Fitting a nanobody to a charged and greasy surface

A surface that mixes charged and hydrophobic groups poses a chemical problem: a binder must cover the greasy parts without stripping water from charges it cannot pair. The site on this target, a virulence factor domain-containing protein, had that character, with acidic helices beside exposed nonpolar side chains and several lysines.

Target sequence: MAEVTVVFWRDIPAQVIVGKGRRGAKVQLTERFEQAIDRCAMKIGAKDADAYLAEWRKAPPYEAEGEQEDVARREAARLEAEYDTERLKALIASDGWAKA

Starting nanobody: QVQLVESGGALVQPGGSLRLSCAASGFTISRRNSRWYRQAPGKEREWVAAIYGKDGGTTYEDSVKGRFTISRDDARNTVYLQMNSLKPEDTAVYYCAAISLDPDDDDFDFEPTIHWGQGTQVTVSS

Backbone model:
């Protein structure tokens, strides 16, 4: 059993963390996610550092079966597939928020 | 220990050019979103340009598009800002920045932070 935390900027994911601190596993999603986040930040005028930082959040953690490194890679791959190009475009169009 | 050191700021005439450098230590710059900010007198520090990891994509604030180019040299762990066609309104202290999303050393807290350099002064005046 491994504890999974996904890190988001608004509703755009960026990072998967499994376990605790330096002993856990971490996977950064591919650059298209960081690019989408920054496009949103520029669009909405979140230019100053405090406004930008305030949008980072941890999703509630969940449990997954497997070793930490394998779980981190598997969950990152799931997010890569779920957030395809069309979904990221929609998130940018909605200022980083998923639809209501 | 993360450290960012900017250099290259100077006094230049309008229409001139400068190249700023940001040498990073304590982390690998090609694995991160790297950014330049600037702060004019009496104003908030504002985002100017970003460069992203492996594919080298870039994003620019509208007022500098076509005039400024962000780049990096992975071998030197250094980010650059080439500033052309400088205008008086570009006068500011320029900061490079790296964003940390790593868990806290105390094992349990995620605290996003921005690591700043000391800044380098750019003055555009005749």
């Amino acid at each position: 059993m491994a504890e999974v935390t996904v890190v988001f900027w608004r509703d755009i994911p960026a990072q998967v963390i499994v376990g605790k601190g330096r002993r856990g596993a971490k996977v950064q999603l591919t650059e298209r996610f960081e690019q989408a986040i920054d496009r949103c930040a520029m669009k909405i005028g979140a230019k100053d550092a405090d406004a930008y930082l305030a949008e980072w959040r941890k999703a509630p953690p969940y449990e997954a079966e497997g070793e930490q490194e394998d779980v981190a890679r598997r969950e990152a791959a799931r997010l890569e597939a779920e957030y395809d190009t069309e979904r990221l475009k929609a998130l940018i169009a909605s200022d980083g928020w998923a639809k209501a | 220990q993360v450290q960012l050191v900017e250099s290259g700021g100077a006094l230049v005439q309008p229409g001139g050019s400068l190249r700023l450098s940001c040498a990073a230590s304590g982390f690998t710059i090609s694995r991160r979103n790297s950014r330049w900010y600037r702060q004019a007198p009496g104003k908030e520090r504002e985002w100017v340009a970003a460069i992203y990891g492996k594919d080298g994509g870039t994003t620019y604030e509208d007022s500098v598009k076509g005039r400024f180019t962000i780049s990096r040299d992975d071998a030197r762990n250094t980010v650059y800002l080439q500033m052309n066609s400088l205008k008086p309104e570009d006068t500011a202290v320029y900061y490079c920045a790296a964003i940390s999303l790593d868990p806290d050393d105390d094992d349990f807290d995620f605290e996003p932070t921005i690591h700043w350099g000391q800044g380098t002064q750019v003055t555009v005046s005749s």

All structures were generated by a model, and the effects on binding were predicted by scoring them, not measured. Residues are numbered sequentially along each chain, rather than by an antibody convention.

At the start, the binder's first two recognition loops, CDR1 and CDR2, faced the target helix bearing Glu31, Glu34 and Asp38. CDR3 lay across target Tyr52, Leu53 and Trp56, while the framework met target Met42, Lys47 and Ala49. Both chains had a Tyr52, and every mutation was in the binder.

Round 1 combined D55G in CDR2 with F108M in CDR3 and was superior to the start by the score. Asp55 had pressed its negative charge close to target Glu31, whereas glycine offered that residue a backbone hydrogen bond. Phe108 had only grazed target Lys58, and methionine settled against target Lys20. Relief of repulsion was a plausible contributor, though neither mutation was tested alone. Both were kept, forming the current lead.

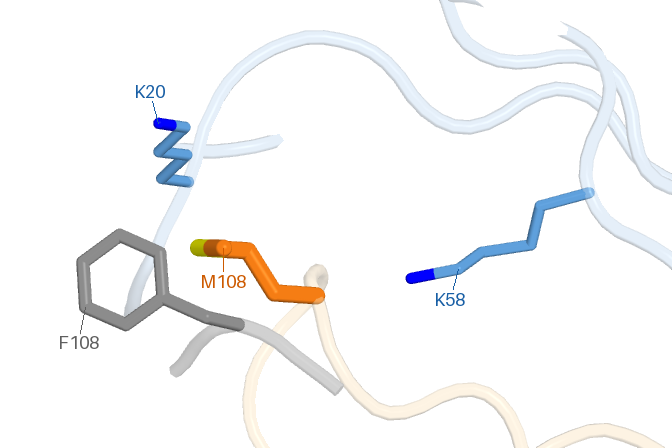
F108M is shown with the old side chain in gray, the new one in orange, and target Lys20 and Lys58 in blue. Here and below, any dashes link polar atoms that lie close in one sampled model; the text goes by what most predictions agree on, which may be fewer bonds.

Round 2 tried F110M, which scored as inferior to the current lead. In CDR3, Phe110 had rested against target Val7, Trp56 and Lys58. The variant could not be placed reliably, but a flexible methionine may have filled that space less well than a flat ring.

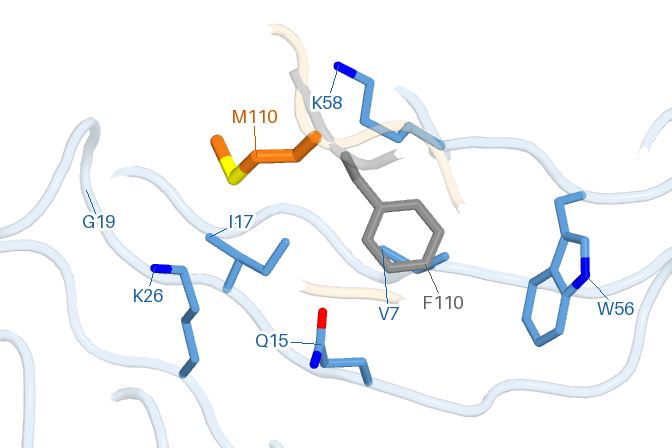
F110M is shown with target residues including Val7, Trp56 and Lys58.

Y52K and M108G, in round 3, were far inferior by the score. Binder Tyr52 had lain along target Glu31, Glu34, Gln35 and Asp38, hydrogen bonding to the last, and Met108 had met target Lys20. No dependable pose emerged. Lysine might seem suited to an acidic helix, but it gave up the ring's broad surface just as glycine removed another side chain.

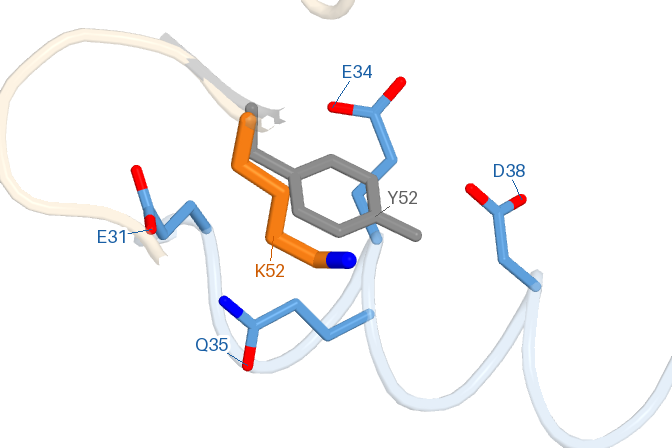
Y52K is overlaid on the earlier pose beside target Glu31, Glu34, Gln35 and Asp38.

Round 4 brought R31D, P112A and I114L, and the score judged the result superior. Binder position 31 made no lasting contact either way. In CDR3, Ala112 kept proline's contact with target Trp56 but left target Leu53, while Leu114, like isoleucine, covered target Ala49 and Leu53. Binder Arg45 gained a backbone hydrogen bond to target Ala49, and binder Ile99 reached target Trp56, although some other contacts lapsed. The binder may have seated more comfortably. All three mutations entered the current lead.

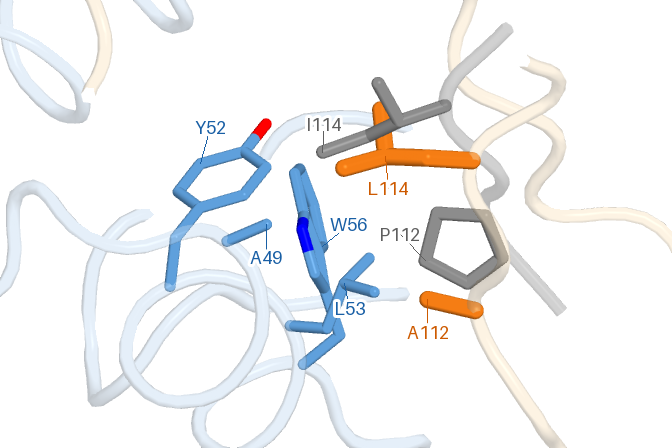
I114L and P112A appear with target Ala49, Tyr52, Leu53 and Trp56.

Round 5 paired R35I with D102W and proved far inferior. Arg35 in CDR1 had formed a salt bridge with target Asp38 and leaned on target Tyr52, while Asp102 in CDR3 had paired with target Lys26. Uncharged replacements could supply neither bridge, a likely cost, though the variant's pose was uncertain.

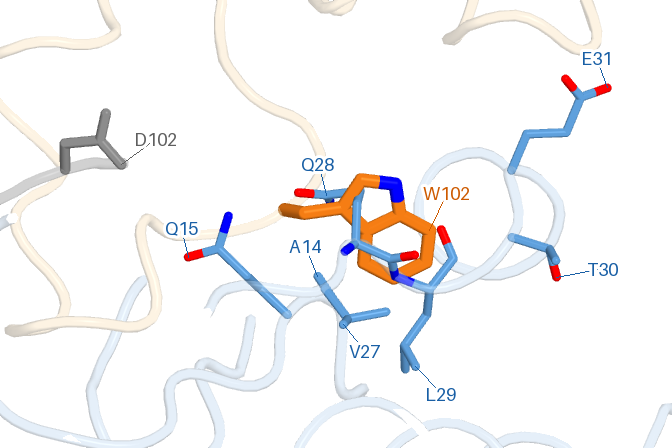
D102W is overlaid on the earlier pose near target Gln15, Gln28 and Glu31.

By the score, round 6's D102I, D107I and F110Y were greatly inferior. The aspartates had bridged to target Lys26 and Lys20, respectively, and Phe110 had nestled among target Val7, Trp56, Arg57 and Lys58. Lost charge pairing or a poorly accommodated hydroxyl could have mattered, but there was no trustworthy structure to consult.

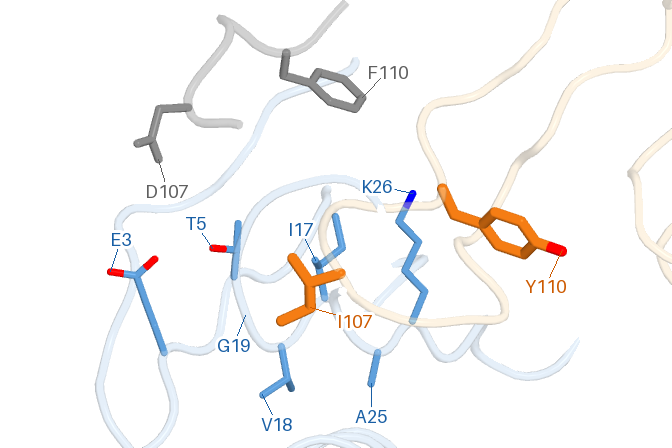
F110Y and D107I are overlaid on the earlier pose near target Thr5, Ile17 and Lys26.

Round 7 tested Y52Q, T59S and F110V, with a far inferior result. Gln52 retained only target Glu34 from tyrosine's partners, and Val110 no longer reached target Trp56. Ser59 gained a hydrogen bond to target Gln35 and contact with target Met42, but CDR2 lost backbone bonds to target Glu31. The gains apparently could not offset removing two aromatic rings.

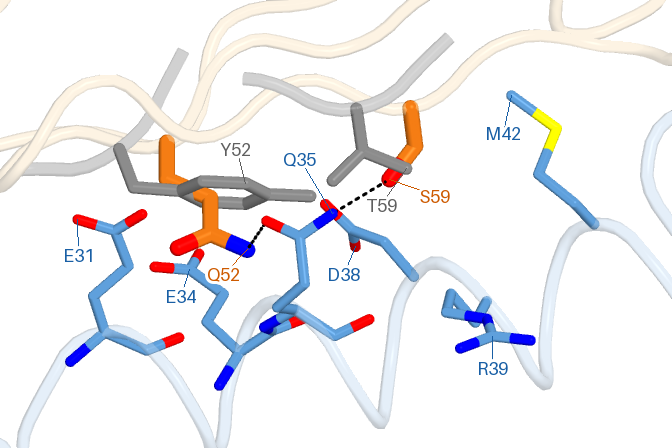
Y52Q and T59S appear with target Glu34, Gln35, Asp38 and Met42.

N33S stood alone in round 8 and was superior by the score. In CDR1, Asn33 had both touched and hydrogen bonded to target Glu34, and serine kept just the bond. Nearby, binder Arg35 gained a salt bridge to that same glutamate, while binder Trp47 and Asp62 picked up target Asp38 and Met42, respectively. The shorter side chain perhaps made room for its neighbours. Ser33 joined the current lead.

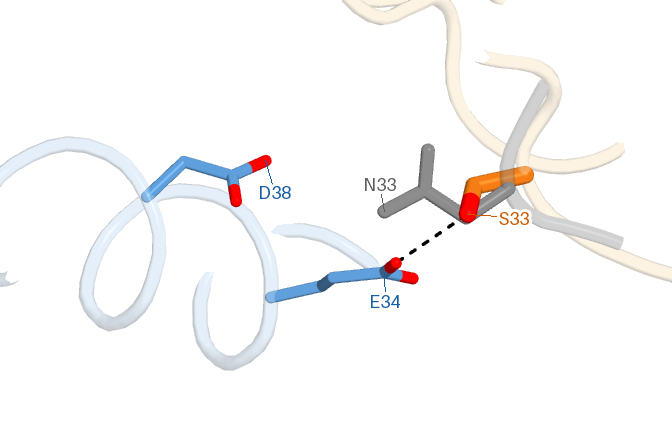
N33S is shown with target Glu34 and Asp38.

Round 9 made T113A, which came out inferior. Threonine and alanine alike only brushed target Leu53. Elsewhere, binder Asp62 left target Met42 and binder Arg35 gained a hydrogen bond to target Tyr52, so the contacts gave no clear explanation.

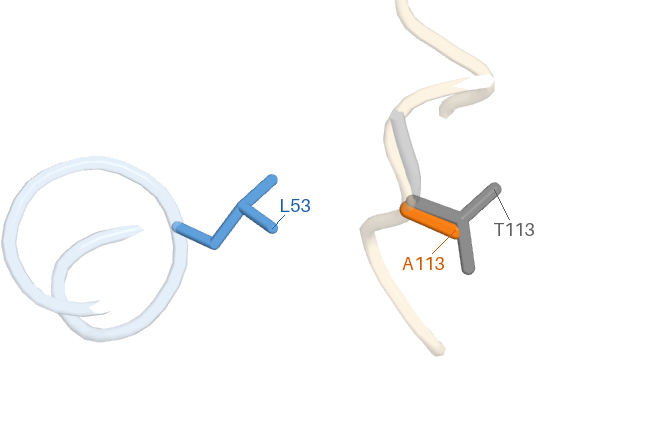
T113A is shown beside target Leu53.

D105E, in round 10, was about level with the current lead and was not adopted. Aspartate had skimmed target Gly21, and glutamate skimmed target Gly21 and Arg22. Lengthening an acid at the rim seemed to matter little.

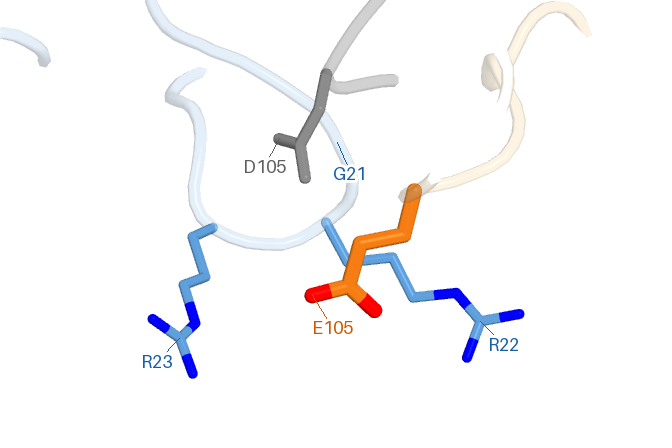
D105E appears near target Gly21, Arg22 and Arg23, with the old binder overlaid on the new pose.

The score rated round 11's L114S far inferior. Serine still met target Leu53, as leucine had, but the backbone bond from binder Arg45 to target Ala49 vanished, along with framework packing against target Lys47 and Asp48. This single change suggested that hydrophobic bulk at position 114 helped seat the neighbouring framework.

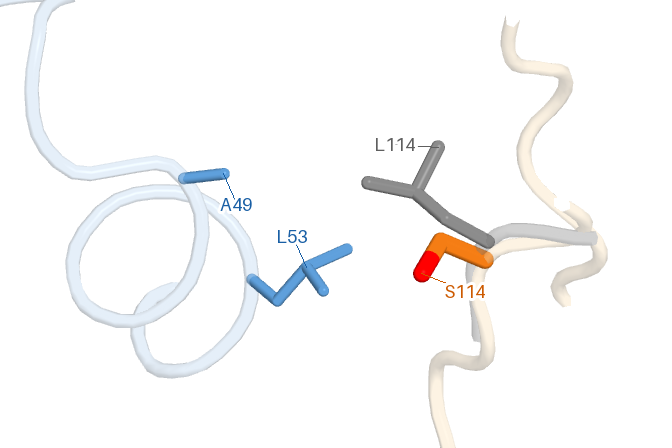
L114S is shown with target Ala49 and Leu53.

Round 12 joined R35N to L101R and was inferior by a wide margin. Arg35 had bridged target Glu34 and Asp38, and Leu101 had rested on target Gln15 and Trp56. The variant's placement was unresolved. Asparagine was probably a poor stand-in for a long, positive side chain, and arginine may have brought an unwelcome charge to leucine's site.

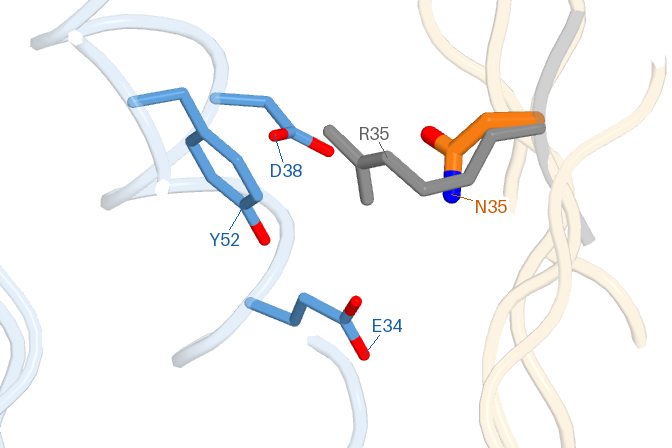
R35N is overlaid on the earlier pose with target Glu34, Asp38 and Tyr52.

In round 13, Y52N, G56D and L114F gave a far inferior score. Asn52 scarcely reached target Glu31, abandoning tyrosine's broad hold on the helix. Gly56 had offered that glutamate a backbone hydrogen bond, whereas aspartate confronted it with a like charge. Phe114 spread over target Ala49, Tyr52 and Leu53, but the pose shifted and binder Ser33 and Arg35 lost their bonds to target Glu34. Any of the three could have contributed.

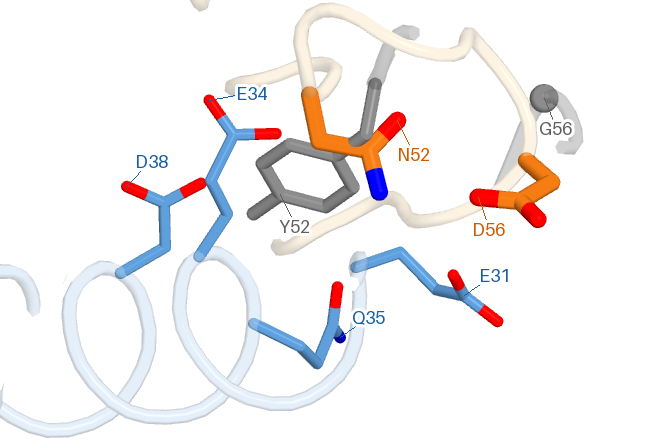
Y52N and G56D appear with target Glu31, Glu34, Gln35 and Asp38.

Round 14 introduced S33K, P103D and F110Q, together far inferior by the score. Lys33 traded serine's bond to target Glu34 for bonds to target Asp38 and Tyr52, and binder Arg35 lost its bridge to target Glu34. Position 103 moved from target Ile17 and Gly21 to target Lys26. Gln110 held none of phenylalanine's contacts, a loss that new polar bonds seemingly could not repay.

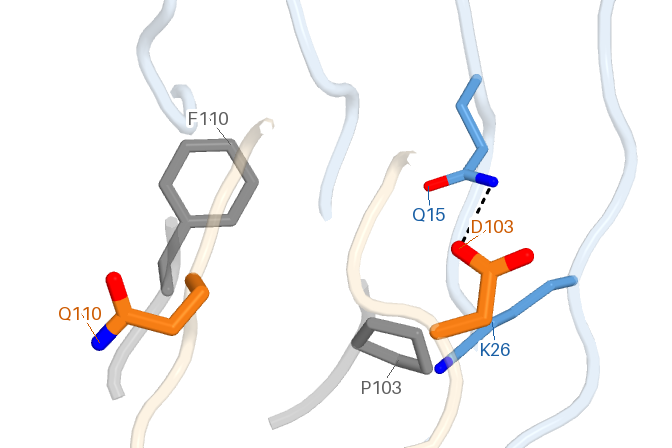
P103D and F110Q appear near target Gln15 and Lys26, with the old binder overlaid on the new pose.

Y52N returned with T59D in round 15, and the pair scored as greatly inferior. No reliable pose was found. Asparagine presumably could not span the helix as binder Tyr52 had, while Thr59 had made only glancing contact with target Gln35 and Arg39.

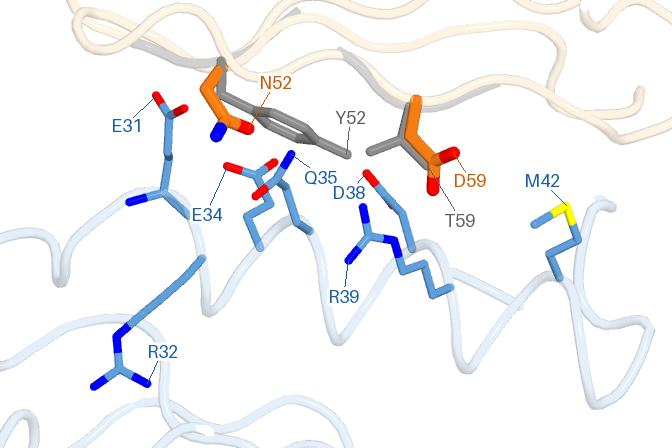
Y52N and T59D are overlaid on the earlier pose near target Gln35, Asp38 and Arg39.

Round 16, G53D with L101Y, was far inferior to the current lead. Gly53 had been just within reach of target Glu31, and aspartate found no stable partner. Tyr101 kept leucine's contact with target Trp56 and exchanged target Gln15 for a hydrogen bond to target Glu34. However, binder Arg35, Trp47 and Glu61 all lost packing, so the extra bulk or charge may have unsettled the wider fit.

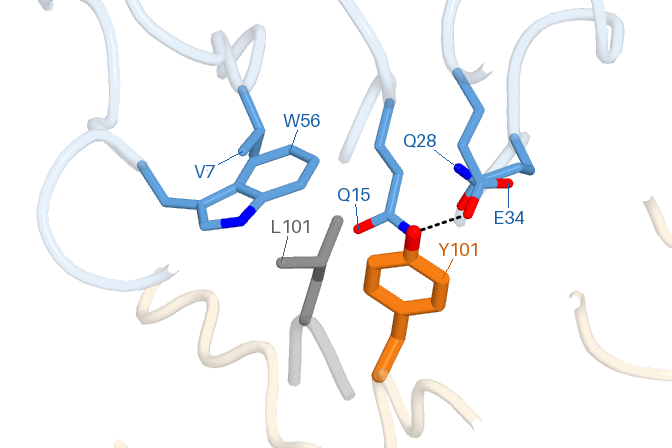
L101Y is shown with target Gln15, Glu34 and Trp56.

For round 17, D106N and L114F yielded an inferior score. Position 106 stayed clear of the target. Phenylalanine added target Ala49 and Tyr52 to leucine's contact with target Leu53, but binder Ile99 lost target Tyr52 and binder Trp47 lost target Asp38. The ring may have gained its contacts at its neighbours' expense.

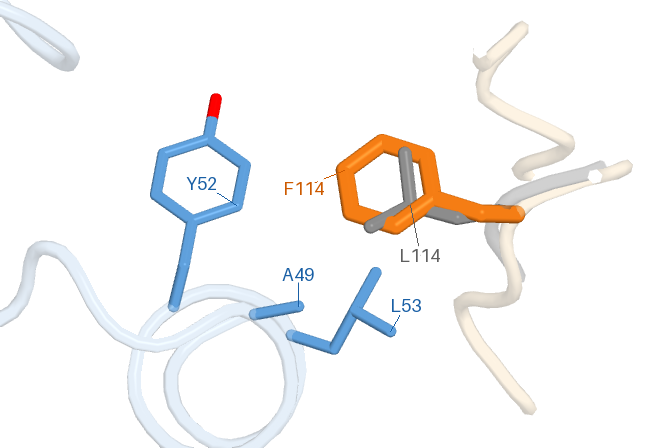
L114F is shown with target Ala49, Tyr52 and Leu53.

Round 18 combined D105E, D106R and D107T and left the score essentially unchanged. Position 105 shifted its faint contact from target Gly21 to Arg22, position 106 remained free, and position 107 lost a light touch on target Lys58. Even a charge reversal was tolerated, probably because this stretch mostly faced water. None was retained.

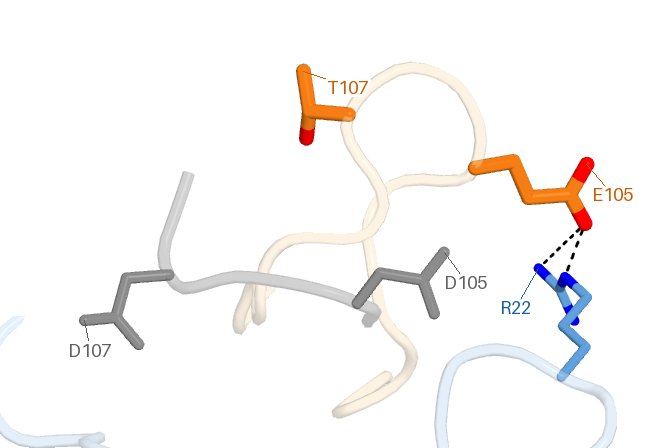
D105E and D107T appear near target Arg22, with the old binder overlaid on the new pose.

D106E and T113E, in round 19, scored on a par with the current lead, which stayed in place. Glu106 just reached target Lys20, where aspartate had no steady partner, and Glu113 brushed target Leu53 as threonine had. Binder Asp62 again left target Met42, making that loss a doubtful explanation for round 9.

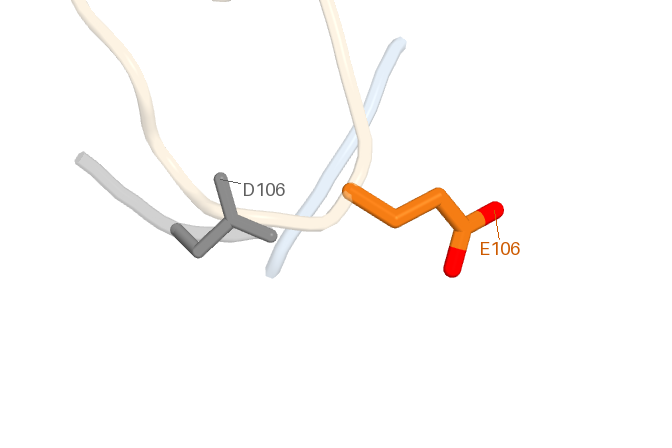
D106E appears with the old binder overlaid on the new pose and no target residue near enough to draw.

The best design was therefore the one from round 8, carrying R31D, N33S, D55G, F108M, P112A and I114L. It was far superior to the start by the score, and its interface was predicted with confidence.

Final nanobody: QVQLVESGGALVQPGGSLRLSCAASGFTISDRSSRWYRQAPGKEREWVAAIYGKGGGTTYEDSVKGRFTISRDDARNTVYLQMNSLKPEDTAVYYCAAISLDPDDDDMDFEATLHWGQGTQVTVSS

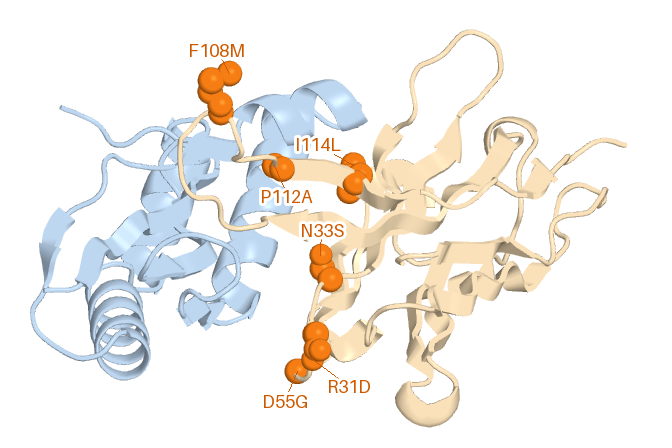
The final complex shows the target in pale blue and the binder in pale orange, with side chains that differ from the start as orange spheres.

Against the target's acidic helix, the predictions favored a binder with Arg35 to pair with target Glu34 and Asp38, a small hydrogen-bonding Ser33 beside it, Tyr52 lying along the helix, and CDR2 glycines offering backbone bonds to target Glu31. Around target Leu53 and Trp56, they favored nonpolar binder residues: Ile99, Leu101, Ala112 and especially Phe110 and Leu114, both supported by single mutations. Binder Arg45 and Trp47 added backbone bonds from the framework, and binder Glu61 paired with target Lys47.

The predictions disfavored methionine at binder position 110, alanine at 113 and serine at 114. They also disfavored combinations that added acids to CDR2, put phenylalanine at 114, or replaced binder Arg35, Tyr52, Leu101, Asp102 or Phe110, though individual blame there remained uncertain. Binder positions 105 to 107 accepted polar substitutions with little change in predicted binding.